Target, a HEAT repeat domain-containing protein from Streptomyces: MGLTVRVERRIAEDFPGREGEVVGDLLTELVNHLTDRGDQEDKERIAAATLLCGQGRVDRLLDAVQLAKEDWRDVLVGAGLADAGWRERLEADFGPAASSG
Starting binder, an antibody Fv with heavy and light variable chains: VH: QVQLVQSGAEVKKPGSSVKVSCKASGGTINSRTIGWVRQAPGQGLEWVGSVFLFNDTTNYARKFQGRVTITADKSSNIAYMELTSLRFEDTAVYYCARVRYYSESISSNKFSALLDVWGQGTTVTVSS VL: QSALTQPPSASGSPGQSVTISCTGTYNEVGLYGYVSWYQQHAGKVPKLMIFEDSKRPSGVPDRFSGSKSGNTASLTVSGLQAEDEADYYCSSFDLSGTRVVFGGGTKLTVL

Folding the sequences together gives this model.
Amino acid sequence: MGLTVRVERRIAEDFPGREGEVVGDLLTELVNHLTDRGDQEDKERIAAATLLCGQGRVDRLLDAVQLAKEDWRDVLVGAGLADAGWRERLEADFGPAASSG
Amino acid sequence: QVQLVQSGAEVKKPGSSVKVSCKASGGTINSRTIGWVRQAPGQGLEWVGSVFLFNDTTNYARKFQGRVTITADKSSNIAYMELTSLRFEDTAVYYCARVRYYSESISSNKFSALLDVWGQGTTVTVSS
Amino acid sequence: QSALTQPPSASGSPGQSVTISCTGTYNEVGLYGYVSWYQQHAGKVPKLMIFEDSKRPSGVPDRFSGSKSGNTASLTVSGLQAEDEADYYCSSFDLSGTRVVFGGGTKLTVL
């Protein structure tokens, strides 16, 4: 299961070029490892939170991936994606979900 | 096994500032949240604020907004709380604590925060 | 209002059970789902006794139990012992402000 379009777009914005490919691979591995039974929305929540914690810096993003592996709860709270309004916050930061038809 | 050790007691005059330190030993707090709680004499526990040491994100209780600054030094494993424009009512014991979050699953919107490790407290006395 | 309401005092004789209540809004207790309880002996630091409404950390005796119904959480201390004399605080987490909320505390006296 891959990353969503709006997460891929944000990766390209924050990490142009080859860095973005590496980040995409790291986040894909992360979400598939952490939430093998989760739906795409759950995986997107983790990926988005990890990106936000990374603040557009590769070194910080690598550390954020490690933190998510140790305890994803810290990453969700730290990124502001833990409460009931997280979908609205994610849409504000990443744009609307792609139409799946 | 992680212990939080705070700086010593402070006596301050009204209008001054105090900066309390909170150092972890026996483990690291570098990717966690450190919270600050105070307790005035004979009173209950009161949340001051927190810092997420991973990226220095802070959250302050509304009562302290504009007077408190909570910071961290990841390389030394220390968190700090600075309170300015001290008043007599700021006389209290100030605790730091490690915050842990709990939620049943990634699809949950229900999180709790646990203060599972506490510093020994730092008494701040504001008197003229 | 983010205050959690506790009775200011409670008492019981050794061997009895005492229940301390903690009432908030559905946003403080019901919606956020989880209440924690802290014990504080006079002059000592607080200690986590109950988390996630009813779970005990390692080392906390099973005579301490927590429950929740609607917007009220309860801490029950059974088989009351002299060392249980302390202040007890309930706590919840306000995710919107990323902050911990405490009740006013209950002084438990063992007669």

The site is a helical surface with mixed chemistry. Greasy residues (I46, C53, A64, L67, W72, L76, V77) lie among acids (D42, D63, E70, D71, D74) and bases (R45, R60, R73), with a loop at A82, D83 and A84 along one edge. The starting heavy chain covers most of it. In CDR-H1, R32 forms salt bridges with target D71 and D74. In CDR-H2, F52 and F54 rest on greasy ground around L67. In CDR-H3, I106 sits by I46 and W72, and F111 by W72, L76 and V77. The light chain adds L95, against A82 and D83.

Binder residues are numbered sequentially along each chain. Every structure and binding effect here is a computed estimate, still to be confirmed by experiment. Each step edits the template, meaning the best design so far. Try guessing before you read each answer.

Q: Which direction does the predicted affinity for the target move with heavy S107L?

A: Downward, by the model's estimate, so the template stays as it is. S107, in CDR-H3, only grazes target D42 and R45. L107 touches more: E41, D42 and W86, plus a backbone hydrogen bond to R45. The contact list alone therefore doesn't explain the loss. One possible reason is that a greasy side chain gains little beside the acids E41 and D42.

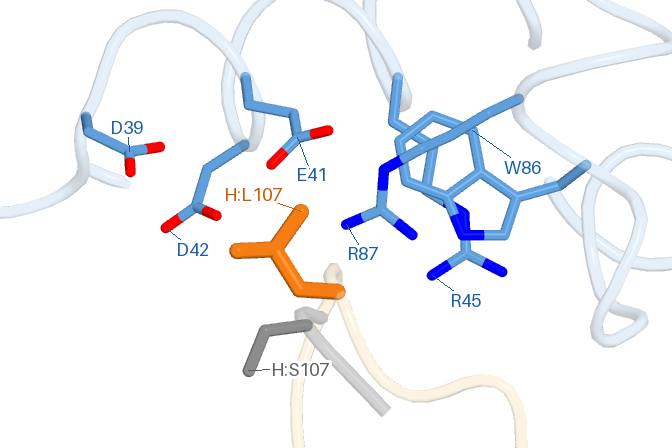
Heavy S107L, with the old side chain in gray, the new one in orange and target residues including E41, D42, R45 and W86 in blue. Each close-up shows one of several predicted models, with close polar atoms joined by dashes; the text goes by what most predictions agree on, which may be fewer bonds.

Q: Would you expect heavy F54S to loosen this binder's hold on the target?

A: No, the hold is predicted to tighten, and S54 joins the template. F54, in CDR-H2, lies against target C53, D63, A64 and L67, while S54 makes only faint contact there. The gains are next door: heavy R32 now reaches L67 and pairs with E70, and heavy F52 meets C53. Some CDR-H3 contacts drop out. Perhaps the smaller side chain lets its neighbors settle closer.

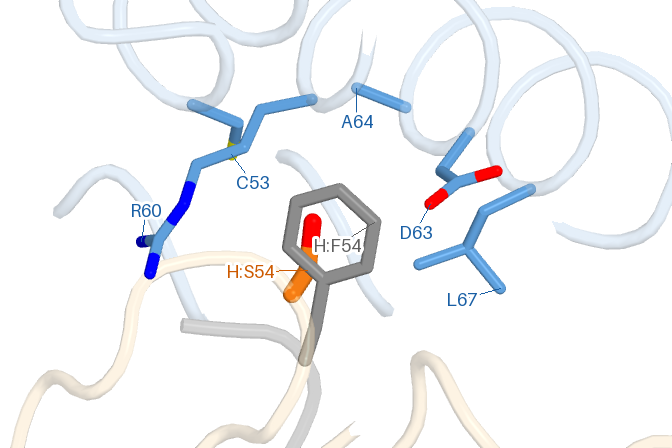
Heavy F54S, drawn with target C53, R60, D63, A64 and L67.

Q: Would swapping the template for the heavy S54A + F111G variant improve our predicted hit against the target?

A: No, it's a large setback in the modelling, and the template stands. In CDR-H2, A54 touches the target as faintly as S54 did. In CDR-H3, F111 covers target W72, R73, V77 and A82, and G111 has no lasting contact at all. Glycine has no side chain to fill that greasy patch, a likely reason for the drop. Still, the edits come together, so the blame can't be formally divided.

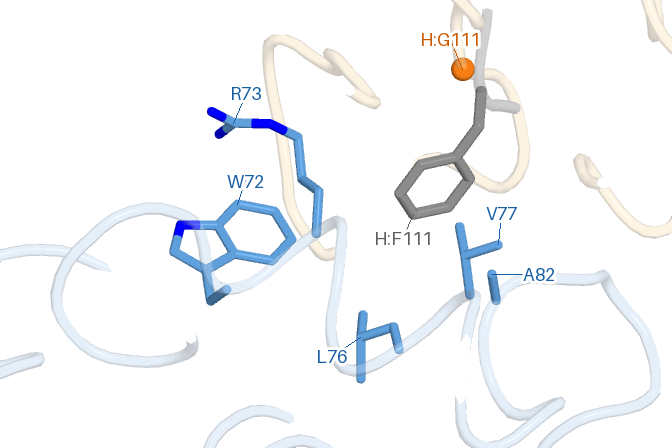
Heavy F111G, from the S54A + F111G pair, drawn with target W72, R73, L76, V77 and A82.

Q: Assess whether the heavy N55F variant is likely to gain or lose affinity for the target.

A: Likely to lose affinity, and by a wide margin in the prediction; the template keeps N55. This CDR-H2 residue touches C53 and Q55 of the target, its side chain hydrogen-bonds to the backbone of G78, and its own backbone bonds to Q55 and R60. F55 finds greasy contact with C53, A64 and L67 but keeps only the backbone bond to R60. Meanwhile heavy F52 loses C53 and L67. The inference is that a bulky ring can't replace asparagine's polar bonding and crowds its neighbor.

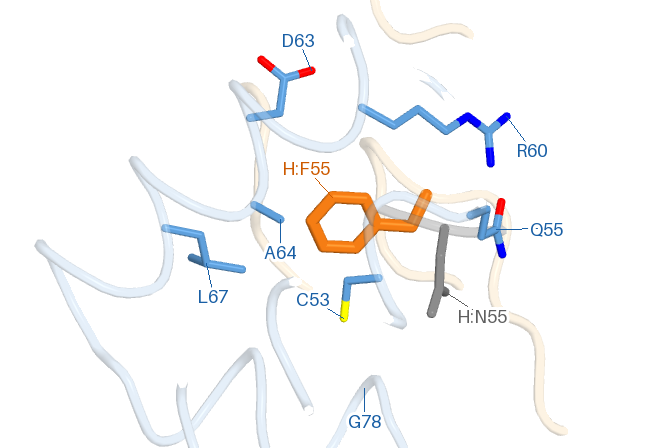
Heavy N55F, drawn with target residues including C53, Q55, R60, L67 and G78.

Q: Is predicted binding better after heavy T28S + S103P, or not?

A: Not. It's much worse by computation, so neither edit is kept. T28, in CDR-H1, has no lasting contact with the target. S103, in CDR-H3, offers a backbone hydrogen bond to target R73. With both edits the model no longer settles on a trustworthy complex, so there are no new contacts to read. Proline stiffens the backbone, which may disturb the loop at 103, but this pair doesn't isolate it.

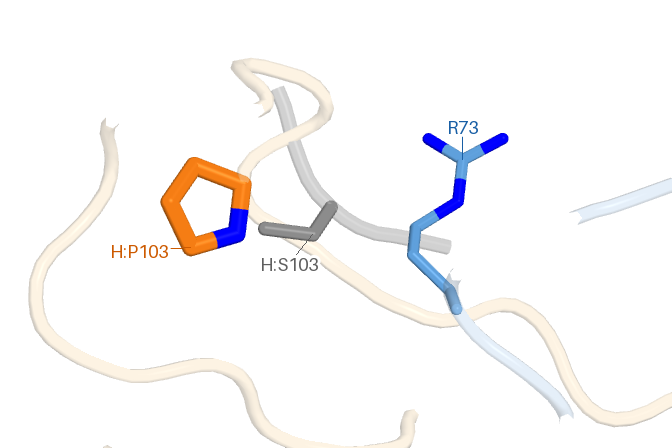
Heavy S103P, from the T28S + S103P pair, drawn with target R73.

Q: Which direction does the predicted affinity for the target move with heavy I106T?

A: Nowhere; it roughly stays put in the model, and the template keeps I106. This CDR-H3 isoleucine nestles among target D42, I46, W72 and L76, with a backbone hydrogen bond to R45. T106 holds that backbone bond and much of the contact, loses L76, and adds side-chain hydrogen bonds to D42 and to the backbone of G38. New polar bonds probably offset the lost greasy contact.

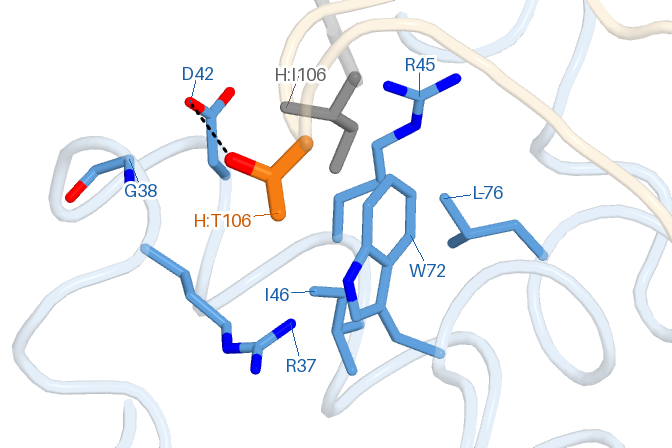
Heavy I106T, drawn with target residues including G38, D42, R45, I46 and W72.

Q: Would you expect heavy N55P to loosen this binder's hold on the target?

A: Yes, it is predicted to loosen badly, and N55 stays in the template. That CDR-H2 asparagine bonds through its side chain to the backbone of target G78, and through its backbone to Q55 and R60. With P55 the model finds no dependable arrangement. Proline, like the phenylalanine tried here before, lacks a side chain able to hydrogen-bond, which may be part of the cost.

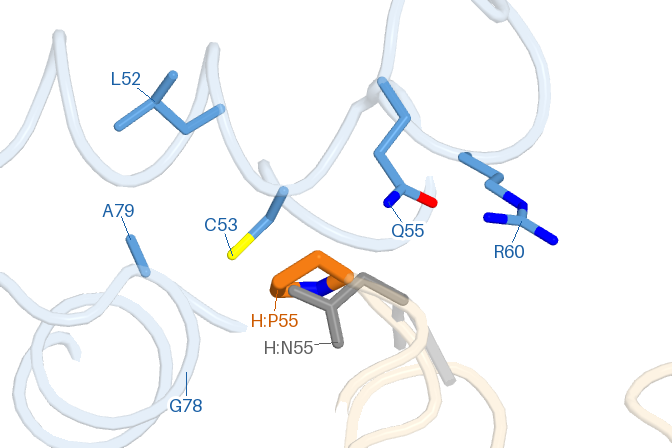
Heavy N55P, drawn with target residues including C53, Q55, R60 and G78.

Q: Would swapping the template for the heavy S31W variant improve our predicted hit against the target?

A: No, a major setback is expected, and S31 remains. In CDR-H1, S31 touches target L67. W31 keeps that contact and adds D63, yet neighboring heavy R32 gives up its salt bridge with E70, and heavy N55 loses its backbone bond to Q55. A large, uncharged ring seems a poor match for a spot beside acids, and it may push R32 aside.

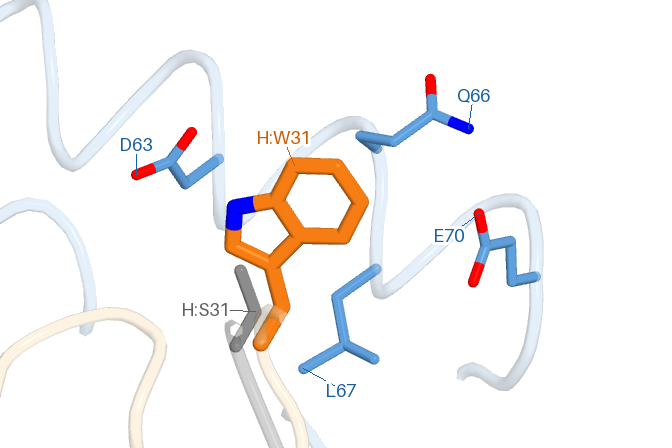
Heavy S31W, drawn with target D63, Q66, L67 and E70.

Q: Assess whether the light L95I variant is likely to gain or lose affinity for the target.

A: Likely neither; the computed affinity about holds, and the template keeps L95. This CDR-L3 leucine leans on target A82 and D83. I95 does the same and also reaches V77. The two side chains are equally greasy and nearly alike in size, which fits the flat result.

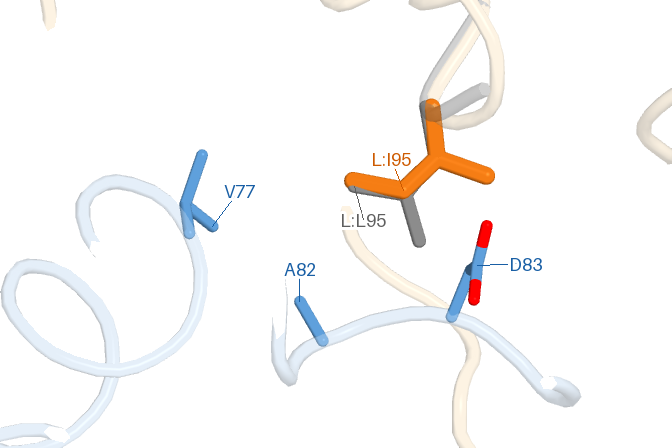
Light L95I, drawn with target V77, A82 and D83.

Q: Is predicted binding better after heavy F52Y + R100Y, or not?

A: Not. The model rates it far worse, and both original residues stay. F52, in CDR-H2, covers target C53, L67 and G78. R100, in CDR-H3, forms a salt bridge with D71, which an uncharged tyrosine cannot do. Tyrosine at 52 also brings a polar hydroxyl to a mostly greasy spot. Either change could hurt, but no reliable complex emerges and the pair can't be separated.

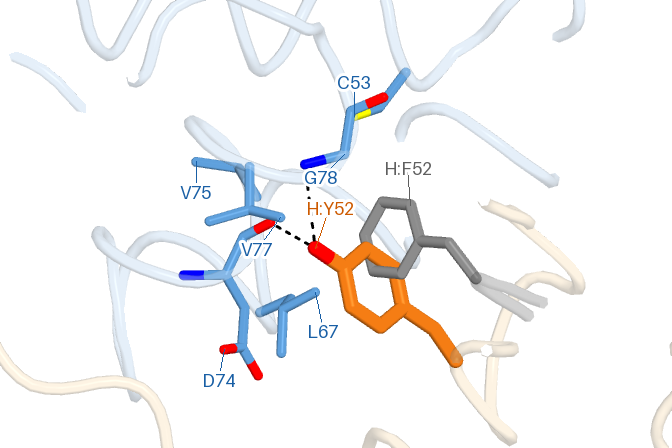
Heavy F52Y, from the F52Y + R100Y pair, drawn with target residues including C53, L67, D74 and G78.

Q: Which direction does the predicted affinity for the target move with heavy F52I?

A: Sharply downward in the model, so F52 stays. Here position 52 is changed alone. The phenylalanine spans target C53, L67 and G78; I52 only brushes G78. Heavy N55 also loses its contact with C53 and Q55, while heavy F111 regains L76. Isoleucine is greasy but smaller and not flat, so it probably can't cover the ground the ring does.

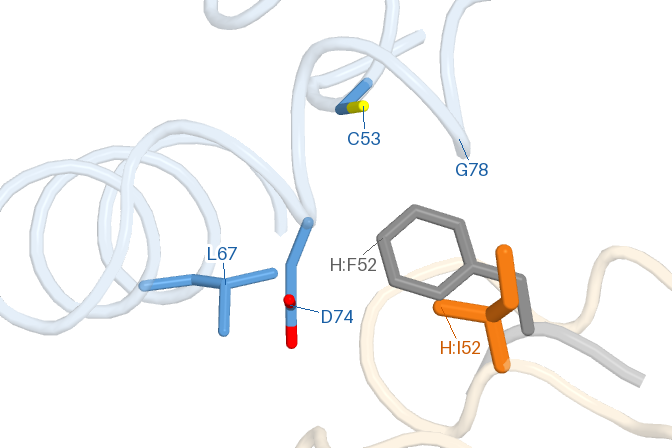
Heavy F52I, drawn with target C53, L67, D74 and G78.

Q: Would you expect heavy S103L to loosen this binder's hold on the target?

A: Yes, a great deal according to the prediction, and S103 is retained. In CDR-H3, its backbone hydrogen-bonds to target R73. With L103 the model again gives no placement worth trusting, so the contacts can't say why. Leucine doesn't stiffen the backbone as proline does, so stiffness can't be the whole story at 103. Both replacements are bulkier and greasier than serine, which may be what the spot resists.

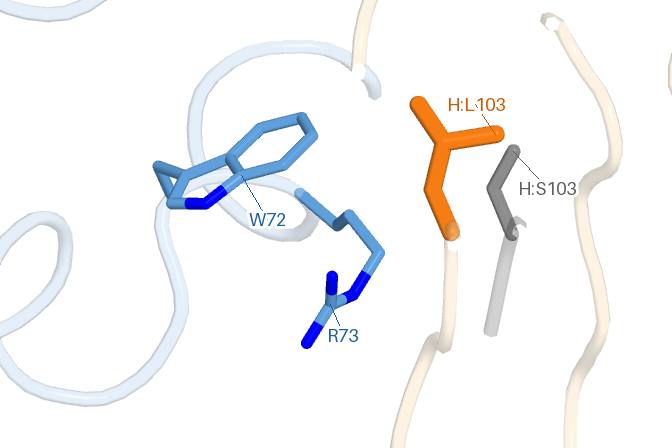
Heavy S103L, drawn with target W72 and R73.

Q: Would swapping the template for the light F93I + L95K variant improve our predicted hit against the target?

A: No, it's a modelled setback, and the light chain is left unchanged. Both residues are in CDR-L3. F93 makes slight contact with target V77, and I93 makes none that lasts. L95 covers A82 and D83, while K95 barely meets D83. Lysine's charge might have suited D83, but no salt bridge appears, and the greasy contact with A82 is gone. The pair shares the loss.

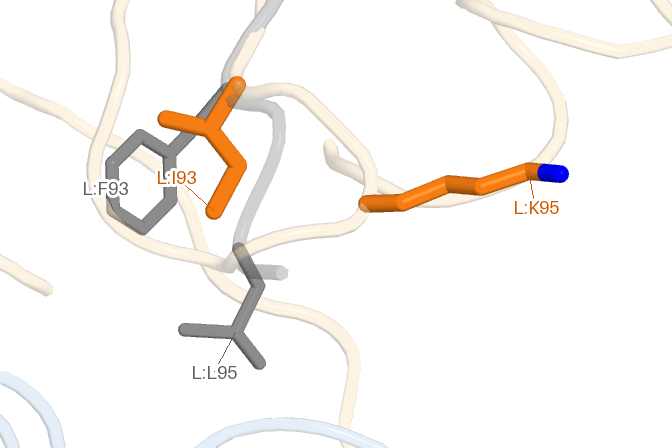
Light F93I + L95K, with the old binder laid onto the new pose and no target residue close enough to be drawn.

Q: Assess whether the heavy S31R + S54A variant is likely to gain or lose affinity for the target.

A: Likely to gain affinity, with a large predicted improvement, so R31 and A54 enter the template. In CDR-H1, S31 touches only L67 of the target. R31 spreads over D63, Q66 and L67 and forms salt bridges with D63 and E70. Heavy R32 gives up its own bridge to E70. In CDR-H2, contact at 54 stays faint. A positive charge facing two acids is a plausible source of the gain, though the edits were not tested apart.

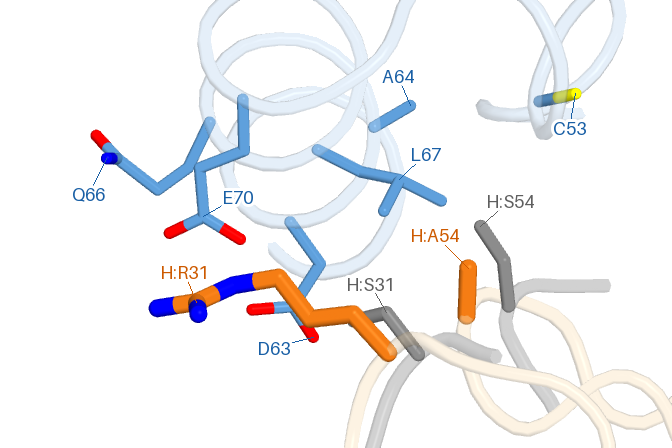
Heavy S31R + S54A, drawn with target residues including D63, Q66, L67 and E70.

Q: Is predicted binding better after heavy I106S, or not?

A: Not better; about unchanged by the model's reckoning, and I106 stays. S106 gives up target I46 and L76 but keeps D42 and W72, with a side-chain hydrogen bond to D42 and the backbone bond to R45. As with threonine at this CDR-H3 position, polar bonding seems to make up for lost greasy contact.

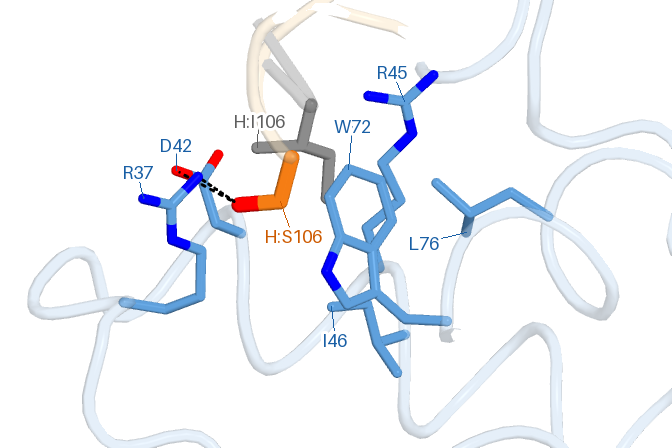
Heavy I106S, drawn with target residues including D42, R45, I46, W72 and L76.

Q: Which direction does the predicted affinity for the target move with heavy A54V?

A: Upward in the prediction, and V54 replaces A54 in the template. In CDR-H2, A54 only skims target R60, D63 and L67. V54 makes firm contact with C53, D63 and A64. Valine is greasy enough for C53 and A64, yet much smaller than the original phenylalanine, so it probably fills the space without crowding.

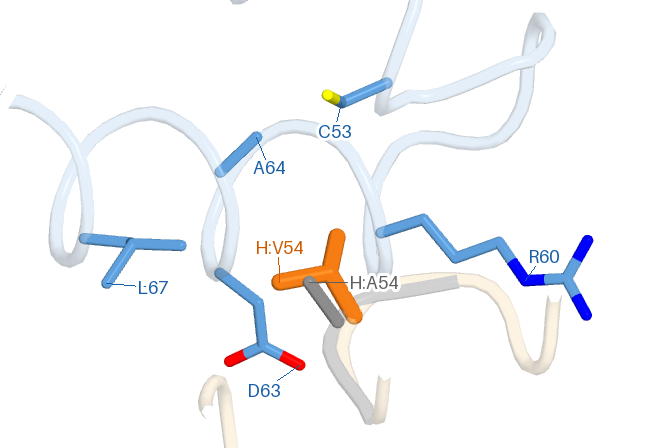
Heavy A54V, drawn with target C53, R60, D63, A64 and L67.

Q: Would you expect heavy Y101F to loosen this binder's hold on the target?

A: No, the predicted hold is about unchanged, and the template keeps Y101. In CDR-H3, tyrosine and phenylalanine alike lie against target D74 and V77. The edit removes only a hydroxyl, and the ring appears to do the work here.

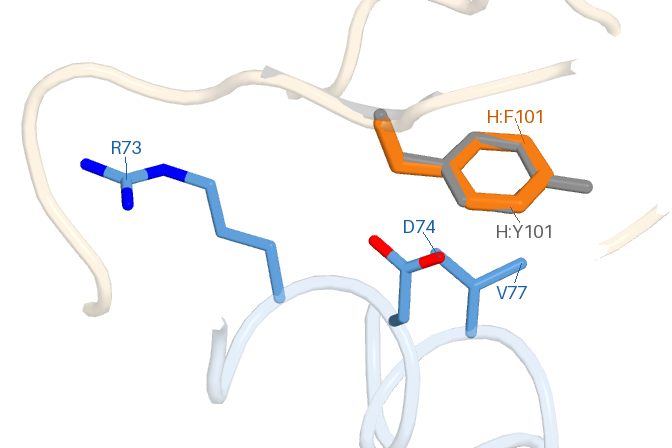
Heavy Y101F, drawn with target R73, D74 and V77.

Q: Would swapping the template for the heavy R31K + Y102Q variant improve our predicted hit against the target?

A: No, it's a lateral change in the model, so R31 and Y102 stay. In CDR-H1, K31 keeps the positive charge and the contact with target D63, Q66 and L67, but the salt bridge with E70 is no longer seen. In CDR-H3, Q102 has a weaker touch on R73 than Y102. Retained charge at 31 may help explain the steady result, though the pair could hide small opposing effects.

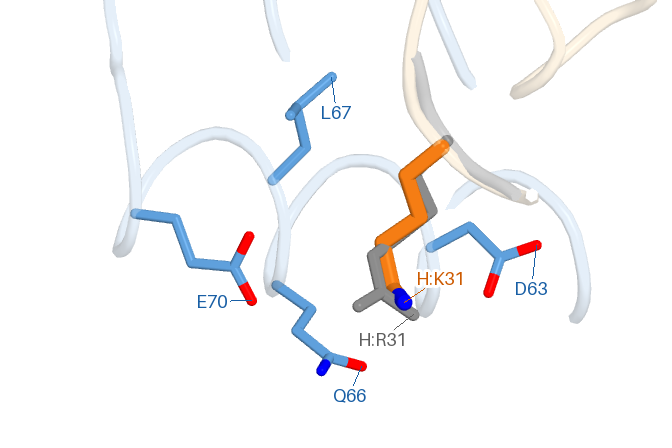
Heavy R31K, from the R31K + Y102Q pair, drawn with target D63, Q66, L67 and E70.

The best design overall is the template carrying heavy R31 and V54, predicted to bind far better than the start: VH: QVQLVQSGAEVKKPGSSVKVSCKASGGTINRRTIGWVRQAPGQGLEWVGSVFLVNDTTNYARKFQGRVTITADKSSNIAYMELTSLRFEDTAVYYCARVRYYSESISSNKFSALLDVWGQGTTVTVSS VL: QSALTQPPSASGSPGQSVTISCTGTYNEVGLYGYVSWYQQHAGKVPKLMIFEDSKRPSGVPDRFSGSKSGNTASLTVSGLQAEDEADYYCSSFDLSGTRVVFGGGTKLTVL

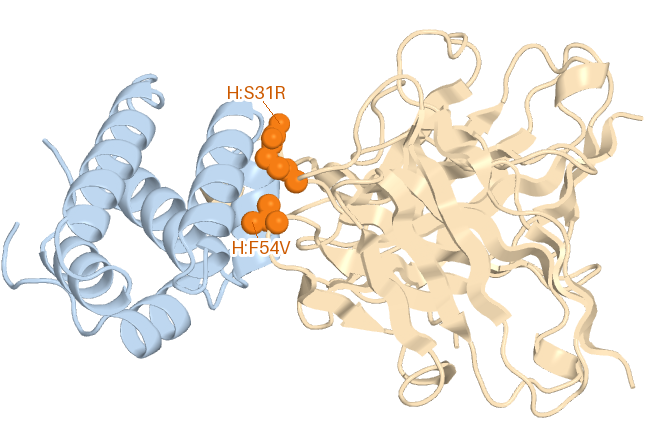
The whole final complex, with the target in pale blue, the binder in pale orange, and heavy R31 and V54, the side chains that differ from the start, as orange spheres.

What does this target want from a binder? The predictions favor a heavy chain that matches charge with charge and fits its greasy side chains to the space available. At heavy 31, beside target D63 and E70, they favor a long, positive side chain over serine or tryptophan, though arginine and lysine were each tried only alongside another edit. At heavy 52, keep phenylalanine: isoleucine alone does far worse, and tyrosine fails in a pair. At heavy 54, a mid-sized greasy residue such as valine looks best, since phenylalanine appears too big and alanine too small. At heavy 55, keep asparagine for its polar bonds to the target, and avoid phenylalanine and proline.

In CDR-H3, keep serine at 103 and avoid leucine there; proline also looks risky, though it was tried only in a pair. Position 106 tolerates isoleucine, threonine or serine, and 101 accepts either aromatic ring. Leucine at 107 is best avoided. The ring at 111 probably matters, but its removal was never tested alone. On the light chain, position 95 suits leucine or isoleucine; lysine looks doubtful, again only from a paired edit. Heavy R32 keeps salt bridges with target D71 and D74 in the final model, but it was never edited, so its importance remains an inference.